# Shaping a helical minibinder against a ParE toxin

The starting design is a 69-residue minibinder that lays its third helix across a strand and two helices of its target, the ParE toxin of a parDE type II toxin-antitoxin system from Cytophagales. Every structure here is computed, and every statement about binding is inferred from those models without measurement.

Target sequence: MDFNFELRYNPHIYLDIQKAVDFYTEETKSDQLGRRFIQHVEITLSKLNQAALNYQVRFDDVRMIPVPSFPFLVHYRVSEETNTVFVEAIFHVRENPETWQTRLKK

Starting binder sequence: MSEEIRRQYLEEIEKFAEEAKKLPPGQRRRMEELLEEARRAYEAGDEQRLINARILAQMFRLRVVPPRQ

In silico complex, binder last:
């Protein structure tokens, strides 16, 4: 029996994505890298339906899955009771832990 | 979530689908699928599914719509 998690997105993750896209667009003067970043985020989010438990808890109940080829992590939580993945944030791997921990606190 | 915000989310995705009529059929079809999911979520009162559809539509639009005219 395959288990599929229902994903629930925190609305703020669009702002996380937009921030990264704006950064790549300004750094490269092109929208190509930002578009690739979005594509890789889409792939990463689609993996969580089936693979959410494959990544260990890192802080509190937060897990992190890397975005392939980009230095970003998708931060998420899992409720096995409701079979739900809560996608909370997308942060650069160098993001200050206090910043994302404060955002992800209850 | 207020009804005004729920309608605003749906209307936003409707605008994206209208923009997508200029895109290749596969990309247009994908945006139309997201709109249909949003409509089902809206009518069902499923706020989280509506939020999900909006984020997916925003991401897809950002990837496929040309940056300007």
């Amino acid at each position: 029996m395959d288990f599929n998690f229902e994903l629930r997105y925190n609305p703020h993750i669009y702002l996380d994505i937009q921030k990264a896209v704006d950064f790549y667009t300004e750094e490269t003067k092109s929208d190509q890298l930002g578009r690739r970043f979005i594509q890789h985020v889409e792939i990463t989010l689609s993996k969580l339906n089936q693979a959410a438990l494959n990544y260990q808890v890192r802080f509190d109940d937060v897990r992190m899955i890397p975005v392939p080829s980009f230095p970003f992590l998708v931060h998420y939580r899992v409720s096995e009771e409701t079979n739900t993945v809560f996608v909370e944030a997308i942060f650069h791997v160098r993001e200050n832990p206090e910043t994302w921990q404060t955002r992800l606190k209850k | 979530m207020s009804e005004e915000i729920r309608r605003q989310y749906l209307e936003e995705i409707e605008k994206f689908a209208e923009e997508a009529k200029k895109l290749p059929p596969g990309q247009r079809r994908r945006m139309e699928e997201l709109l249909e999911e949003a409509r089902r979520a809206y009518e069902a009162g499923d706020e989280q599914r509506l939020i999900n559809a909006r984020i997916l539509a925003q991401m897809f639009r950002l990837r496929v719509v040309p940056p300007r005219q």

At one end of the third helix, binder Q48 and N52 hydrogen-bond to the backbone of the target's strand. Binder I51, I55 and L56 cover target Y9, P11 and I13, and binder Q58 rests on target Y14. Farther along, binder M59 and L62 meet a largely hydrophobic surface between the target's helices, and binder R63 forms a salt bridge with target E42.

Each candidate mutates the best binder so far, called the template, and is compared with it.

## The third helix and the tail

The first candidate changes N to D at position 52, I to V at position 55 and P to F at position 67. N52 bonds to the backbone of target L7 and Y9, I55 contacts target Y9, P11 and I13, and P67, in the tail, grazes target D31 and R35. Predicted affinity is higher, and this becomes the template. D52 keeps the bond to target Y9 and adds a salt bridge with target R8, while V55 gives up target P11. F67 lies against target T25 and D31, bonding to D31 through the backbone. Charge pairing and a better-anchored tail may both contribute.

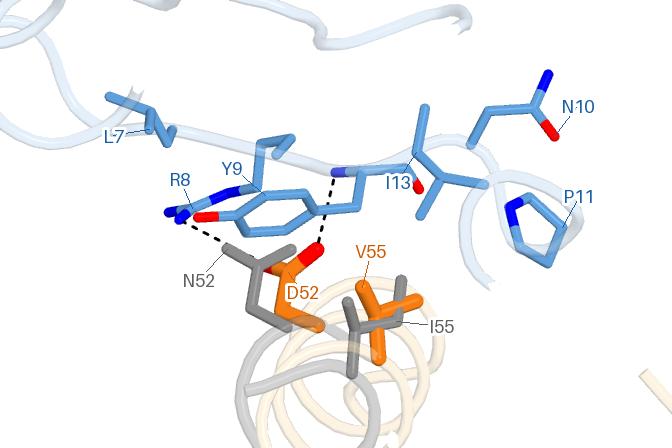
N to D at position 52 and I to V at position 55 near target R8, Y9 and I13, with old side chains gray, new ones orange and target residues blue. Only one of the repeated predictions is pictured each time, with dashes for its possible hydrogen bonds; only those that persist from model to model count as bonds in the text.

Next come Q to F at position 48 and M to Y at position 59. Q48 contacts target R8 and bonds to target Y9, while M59 now touches target I17, E42 and L45. Binding is predicted to be far weaker, with no reliable placement of the binder. Phenylalanine lacks glutamine's hydrogen-bonding amide, and a rigid tyrosine may fit poorly where flexible methionine sits.

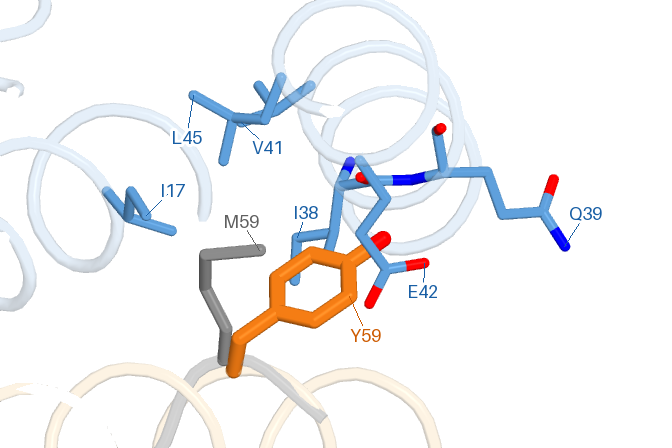
M to Y at position 59, overlaid on the template's pose near target I17, E42 and L45.

I to E at position 51 and F to L at position 67 replace residues touching target P11 and target T25 and D31, respectively. The pair is predicted to destabilize the complex greatly. E51 still meets target P11, but L67 only brushes target R35, and binder Q48 loses its strand bond. A charge against proline and a loosened tail are both plausible costs.

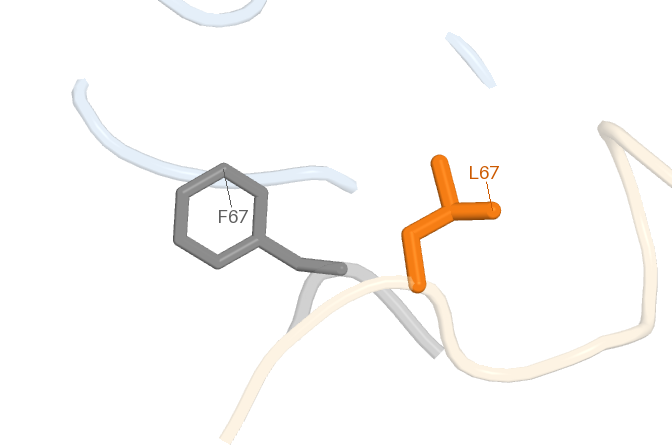
F to L at position 67, with the old binder overlaid on the new pose and no target residue near enough to draw.

## The surface between the target's helices

M to K at position 59, beside target I17, E42 and L45, accompanies L to I at position 62, which touches target Y14, Q18 and I38. Predicted affinity is much lower, and the docking is uncertain. Despite the nearby glutamate, lysine may be too polar for this site, and isoleucine's branching could also disturb the fit.

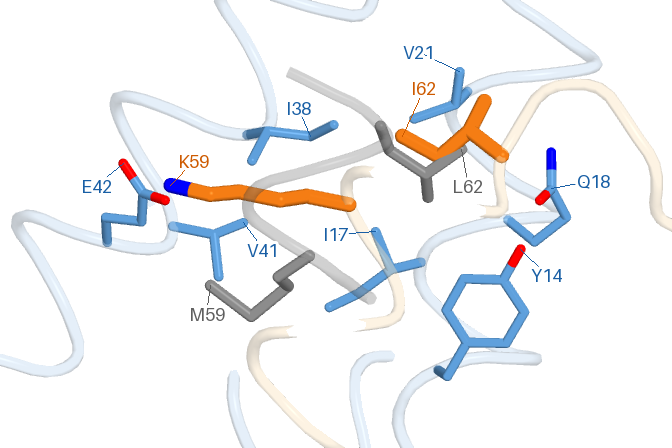
M to K at position 59 and L to I at position 62, overlaid on the template's pose near target I17, I38 and E42.

Another candidate has D to R at position 52, the partner of target R8, and L to M at position 62, beside target Y14, Q18 and I38. It is predicted to bind far more weakly. M62 finds target Q18, V21 and I38, but R52 only rests on target Y9, without the salt bridge or hydrogen bond. Placing a positive charge by target R8 is the likelier problem.

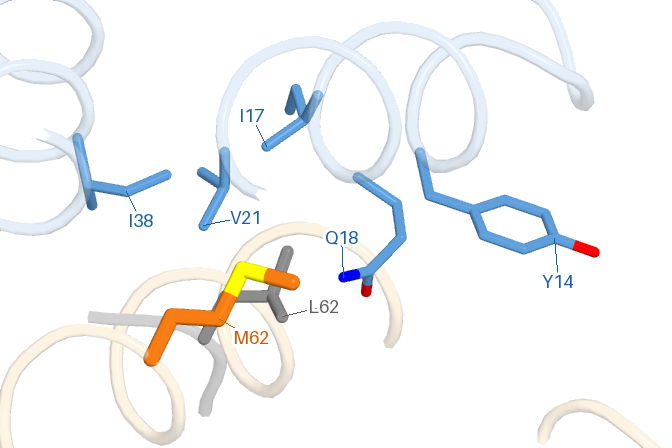
L to M at position 62 among target Q18, V21 and I38.

I to L at position 51, over target P11, is combined with R to G at position 63, which contacts target I38, Q39 and E42. Together they are predicted to impair binding severely, leaving no trustworthy pose. Glycine removes the salt bridge and tends to weaken helices, although the leucine may share responsibility.

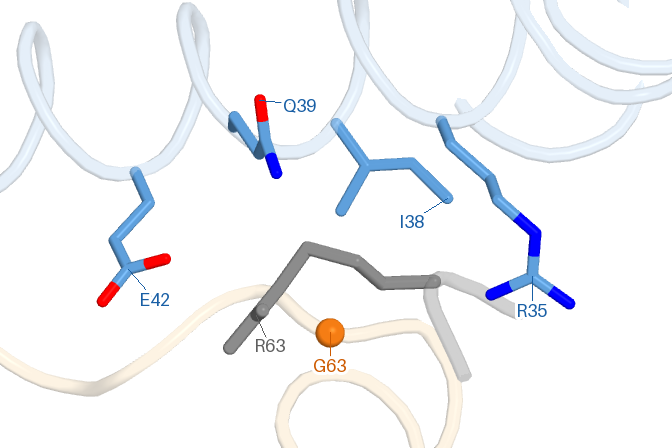
R to G at position 63 beside target I38, Q39 and E42.

Three mutations follow: Y to H at position 9, F to W at position 60 and L to F at position 62. Binder Y9 has no lasting target contact, F60 skims target E42, and L62 meets target Y14, Q18 and I38. Predicted affinity is essentially unchanged, so the template stays. H9 reaches target Y14, W60 remains peripheral, and F62 covers target I17, Q18, V21 and I38. Position 62 apparently has room for a ring.

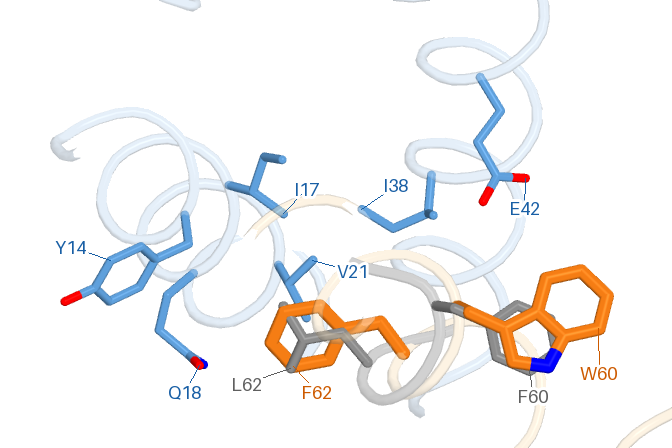
L to F at position 62 and F to W at position 60, with target I17, V21, I38 and E42.

The next candidate carries Q to E at position 48, M to R at position 59 and P to L at position 66. Q48 holds the target's strand, M59 contacts target I17, E42 and L45, and P66 grazes target D31. The complex is predicted to be strongly destabilized, and its arrangement is unresolved. Arginine may bury a charge among hydrophobic residues, while glutamate loses glutamine's hydrogen-bond donor.

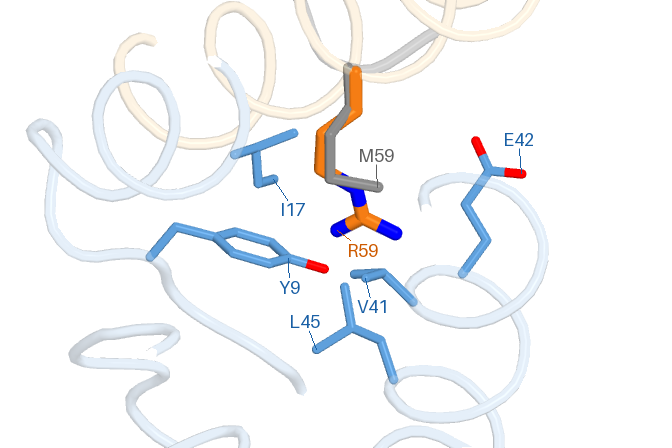
M to R at position 59, overlaid on the template's pose near target I17, E42 and L45.

## The two ends and the center of the interface

D to W at position 52 comes with P to Y at position 66 and F to K at position 67. D52 pairs with target R8, P66 lies near target D31, and F67 contacts target T25 and D31. Predicted affinity falls sharply. W52 touches target Y9 and L45 without polar bonds, and binder V55 and L56 lose target Y9. Y66 bonds to target T25, but K67 has no lasting partner. The bulky tryptophan may pry the helix off the strand.

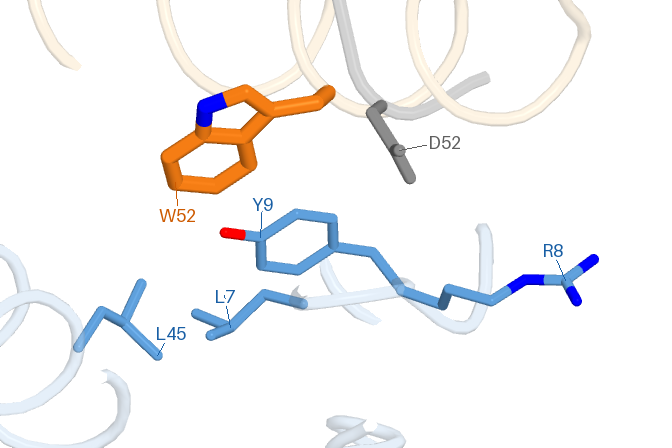
D to W at position 52 beside target R8, Y9 and L45.

Y to H at position 9 returns, with I to V at position 51 and R to H at position 63. Binder Y9 is free of the target, I51 touches target P11, and R63 pairs with target E42. Binding is predicted to be about as tight as before. H9 meets target Y14, V51 covers target Y9 and P11, and H63 hydrogen-bonds to target E42 and, through the backbone, R35. A hydrogen bond may be able to stand in for the salt bridge.

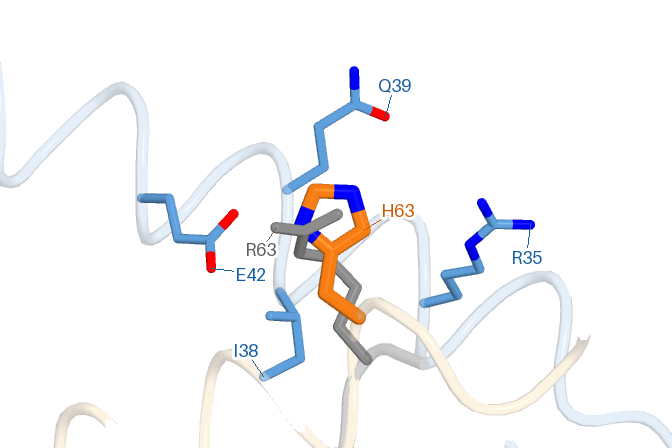
R to H at position 63 near target R35 and E42.

Now V to L at position 55 and L to M at position 56, both over target Y9, join R to Y at position 63, opposite target E42. This candidate is predicted to bind much more weakly and cannot be placed reliably. Reshaped side chains may crowd target Y9, or tyrosine may suit position 63 poorly.

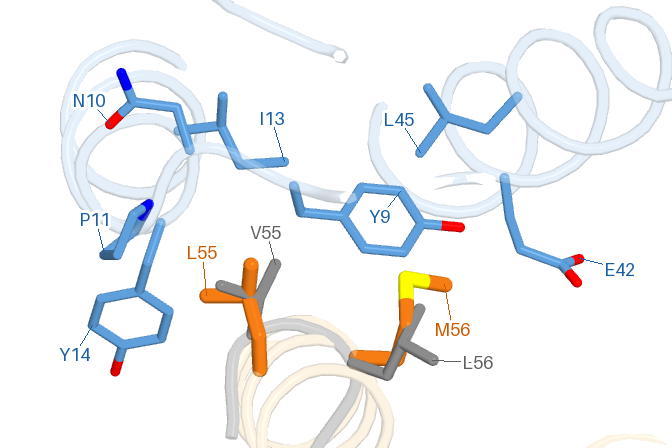
V to L at position 55 and L to M at position 56 near target Y9 and I13.

M to H at position 59 and D in place of L at position 62 alter the residues covering target I17 and L45 and target Y14, Q18 and I38. Predicted affinity is far lower, without a dependable pose. Polar groups probably shed water here without finding enough partners in return.

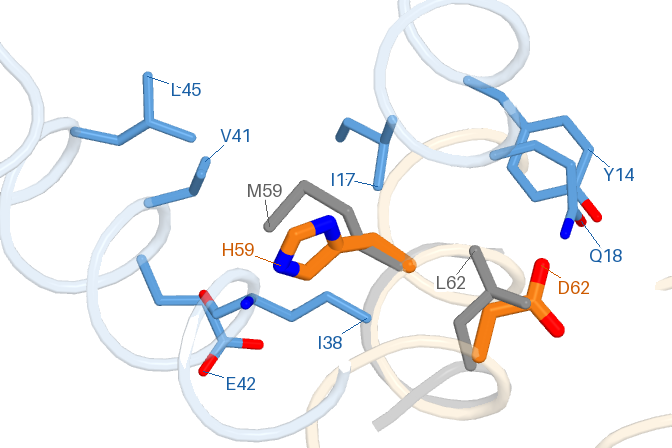
M to H at position 59 and L to D at position 62, overlaid on the template's pose near target I17, I38 and L45.

## The first helix and the rim

I to A at position 13, in the first helix, and V to I at position 65, in the tail, change residues without persistent target contacts. They are predicted to improve binding, and both enter the template. A13 stays off the target, while I65 makes a backbone hydrogen bond with target R35. Binder E12 and R54 gain contacts with target Y14, suggesting a small shift in how the helices sit.

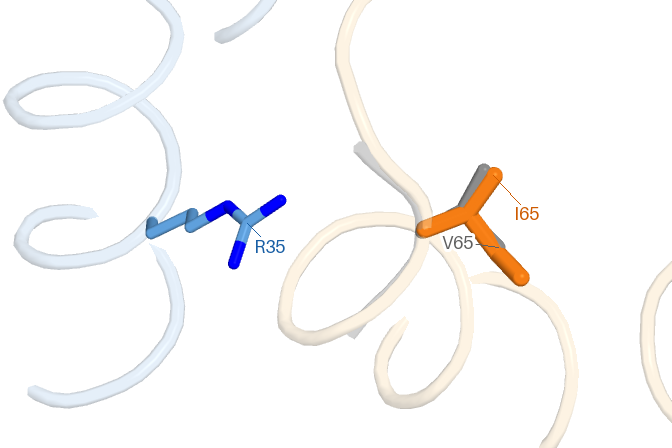
V to I at position 65 beside target R35.

E to K at position 14 and M to F at position 31, in the second helix, likewise involve residues off the interface. Predicted affinity holds level, and neither is kept. Neither new side chain engages the target, which may explain the indifference.

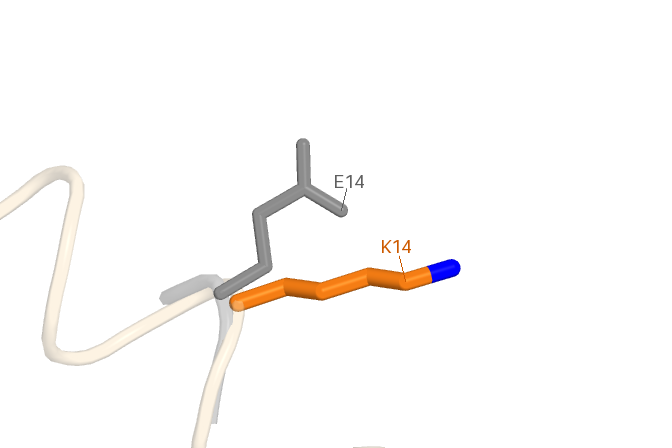
E to K at position 14, with no target residue near enough to draw.

I to L at position 5 and F to R at position 16 replace residues that brush target P11 and Y14, respectively. No appreciable change in binding is predicted, and the template stands. L5 has no steady partner, R16 only skims target Y14, and binder E12 and V55 release that tyrosine, apparently at little net cost.

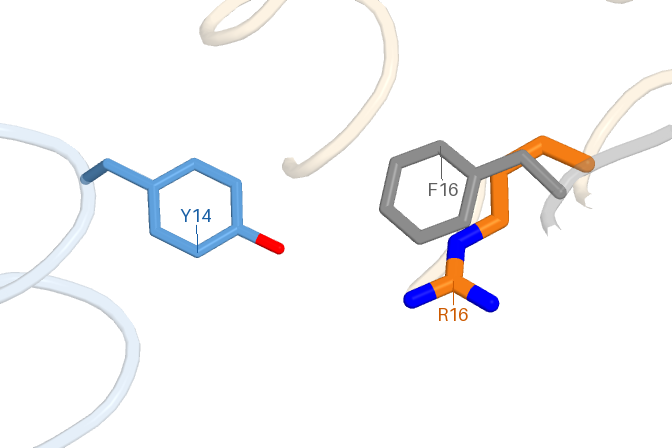
F to R at position 16 near target Y14.

## Around target Y9 and Y14

S to D at position 2, away from the target, is paired with L to K at position 56, which lies on target Y9. The candidate is predicted to bind far more weakly. D2 remains unengaged, K56 hardly reaches target Y9, and binder E12 and R54 lose target Y14. Lost hydrophobic cover on target Y9 is the likely cause.

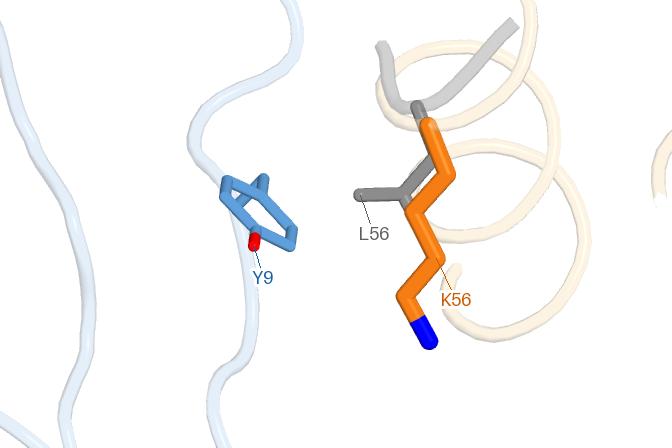
L to K at position 56 beside target Y9.

L to K at position 56, over target Y9, recurs with V to I at position 55, which touches target Y9, I13 and Y14. Predicted affinity is much lower. I55 preserves all those contacts, whereas K56 makes no lasting one. Two large losses sharing this lysine point to it as the cause.

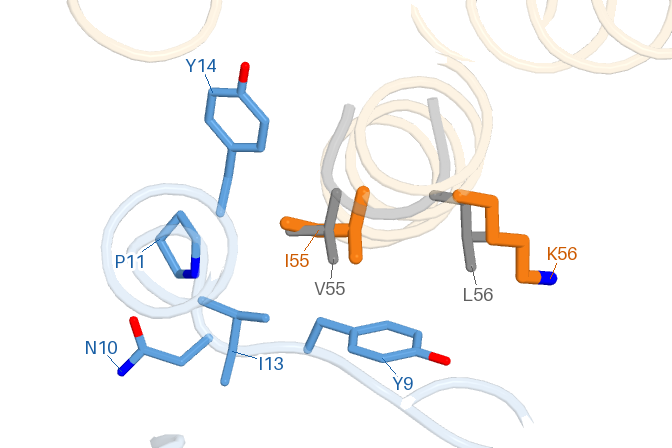
V to I at position 55 and L to K at position 56 near target Y9, I13 and Y14.

E to K at position 14, off the interface, now meets F to R at position 16, at the edge of target Y14. The combination is predicted to stabilize the complex and becomes the template. K14 stays clear of the target and R16 remains marginal, although binder R61 gains a hydrogen bond to target Y14. The contacts do not readily explain why mutations from two neutral candidates help together.

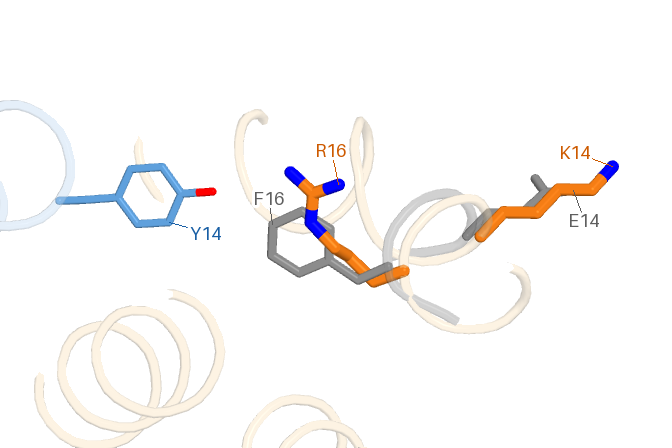
E to K at position 14 and F to R at position 16, with target Y14.

D to R at position 52 is tried with R to G at position 54 and Q to N at position 58. D52 pairs with target R8, R54 rests on target Y14, and Q58 touches target I17 and bonds to target Y14 and Q18. Binding is predicted to be greatly impaired, with no credible pose. Charge repulsion, a more flexible helix and asparagine's shorter reach could all contribute.

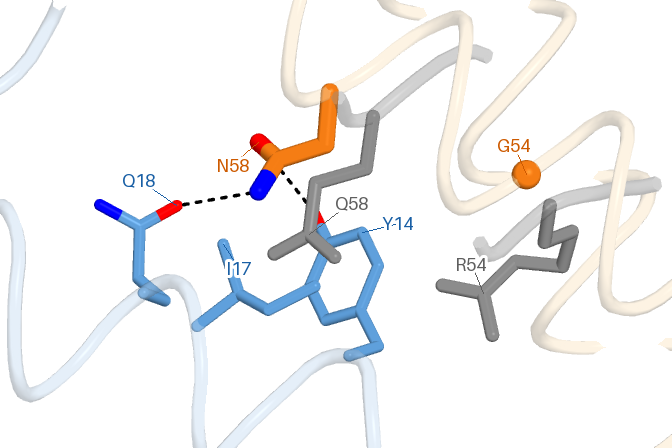
R to G at position 54 and Q to N at position 58 near target Y14, I17 and Q18.

## What the target asks of a binder

The best design carries A13, K14, R16, D52, V55, I65 and F67. It is predicted to bind far more tightly than the starting design, through a confidently modelled interface.

Final binder sequence: MSEEIRRQYLEEAKKRAEEAKKLPPGQRRRMEELLEEARRAYEAGDEQRLIDARVLAQMFRLRVIPFRQ

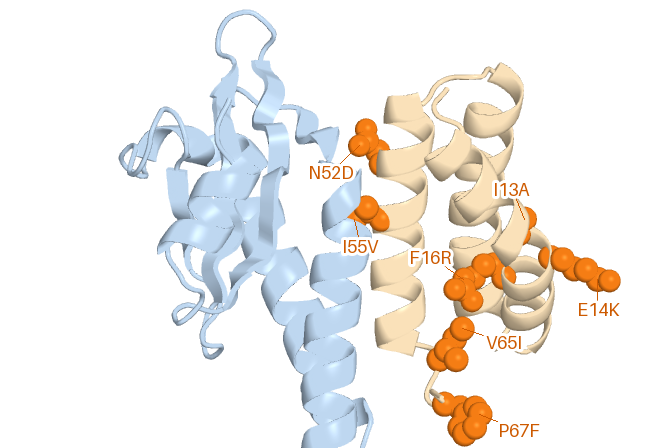
The final complex, with the target pale blue, the binder pale orange and side chains that differ from the start shown as orange spheres.

The predictions favor a third helix with polar anchors around a hydrophobic middle, though combined mutations leave individual contributions uncertain. At the strand, they favor binder Q48 and D52 for hydrogen bonds to target Y9, with the aspartate also pairing with target R8. Aliphatic residues suit binder positions 51, 55 and 56, over target Y9, P11 and I13.

Between the target's helices, the models prefer methionine at binder position 59 and leucine or phenylalanine at 62. Binder Q58 supplies hydrogen bonds to target Y14 and Q18, arginine or histidine at 63 engages target E42, and F67 holds the tail by target D31.

The predictions argue against arginine or tryptophan at binder position 52, lysine at 56, charged or polar residues at 59, aspartate at 62, and glycine within the binding helix.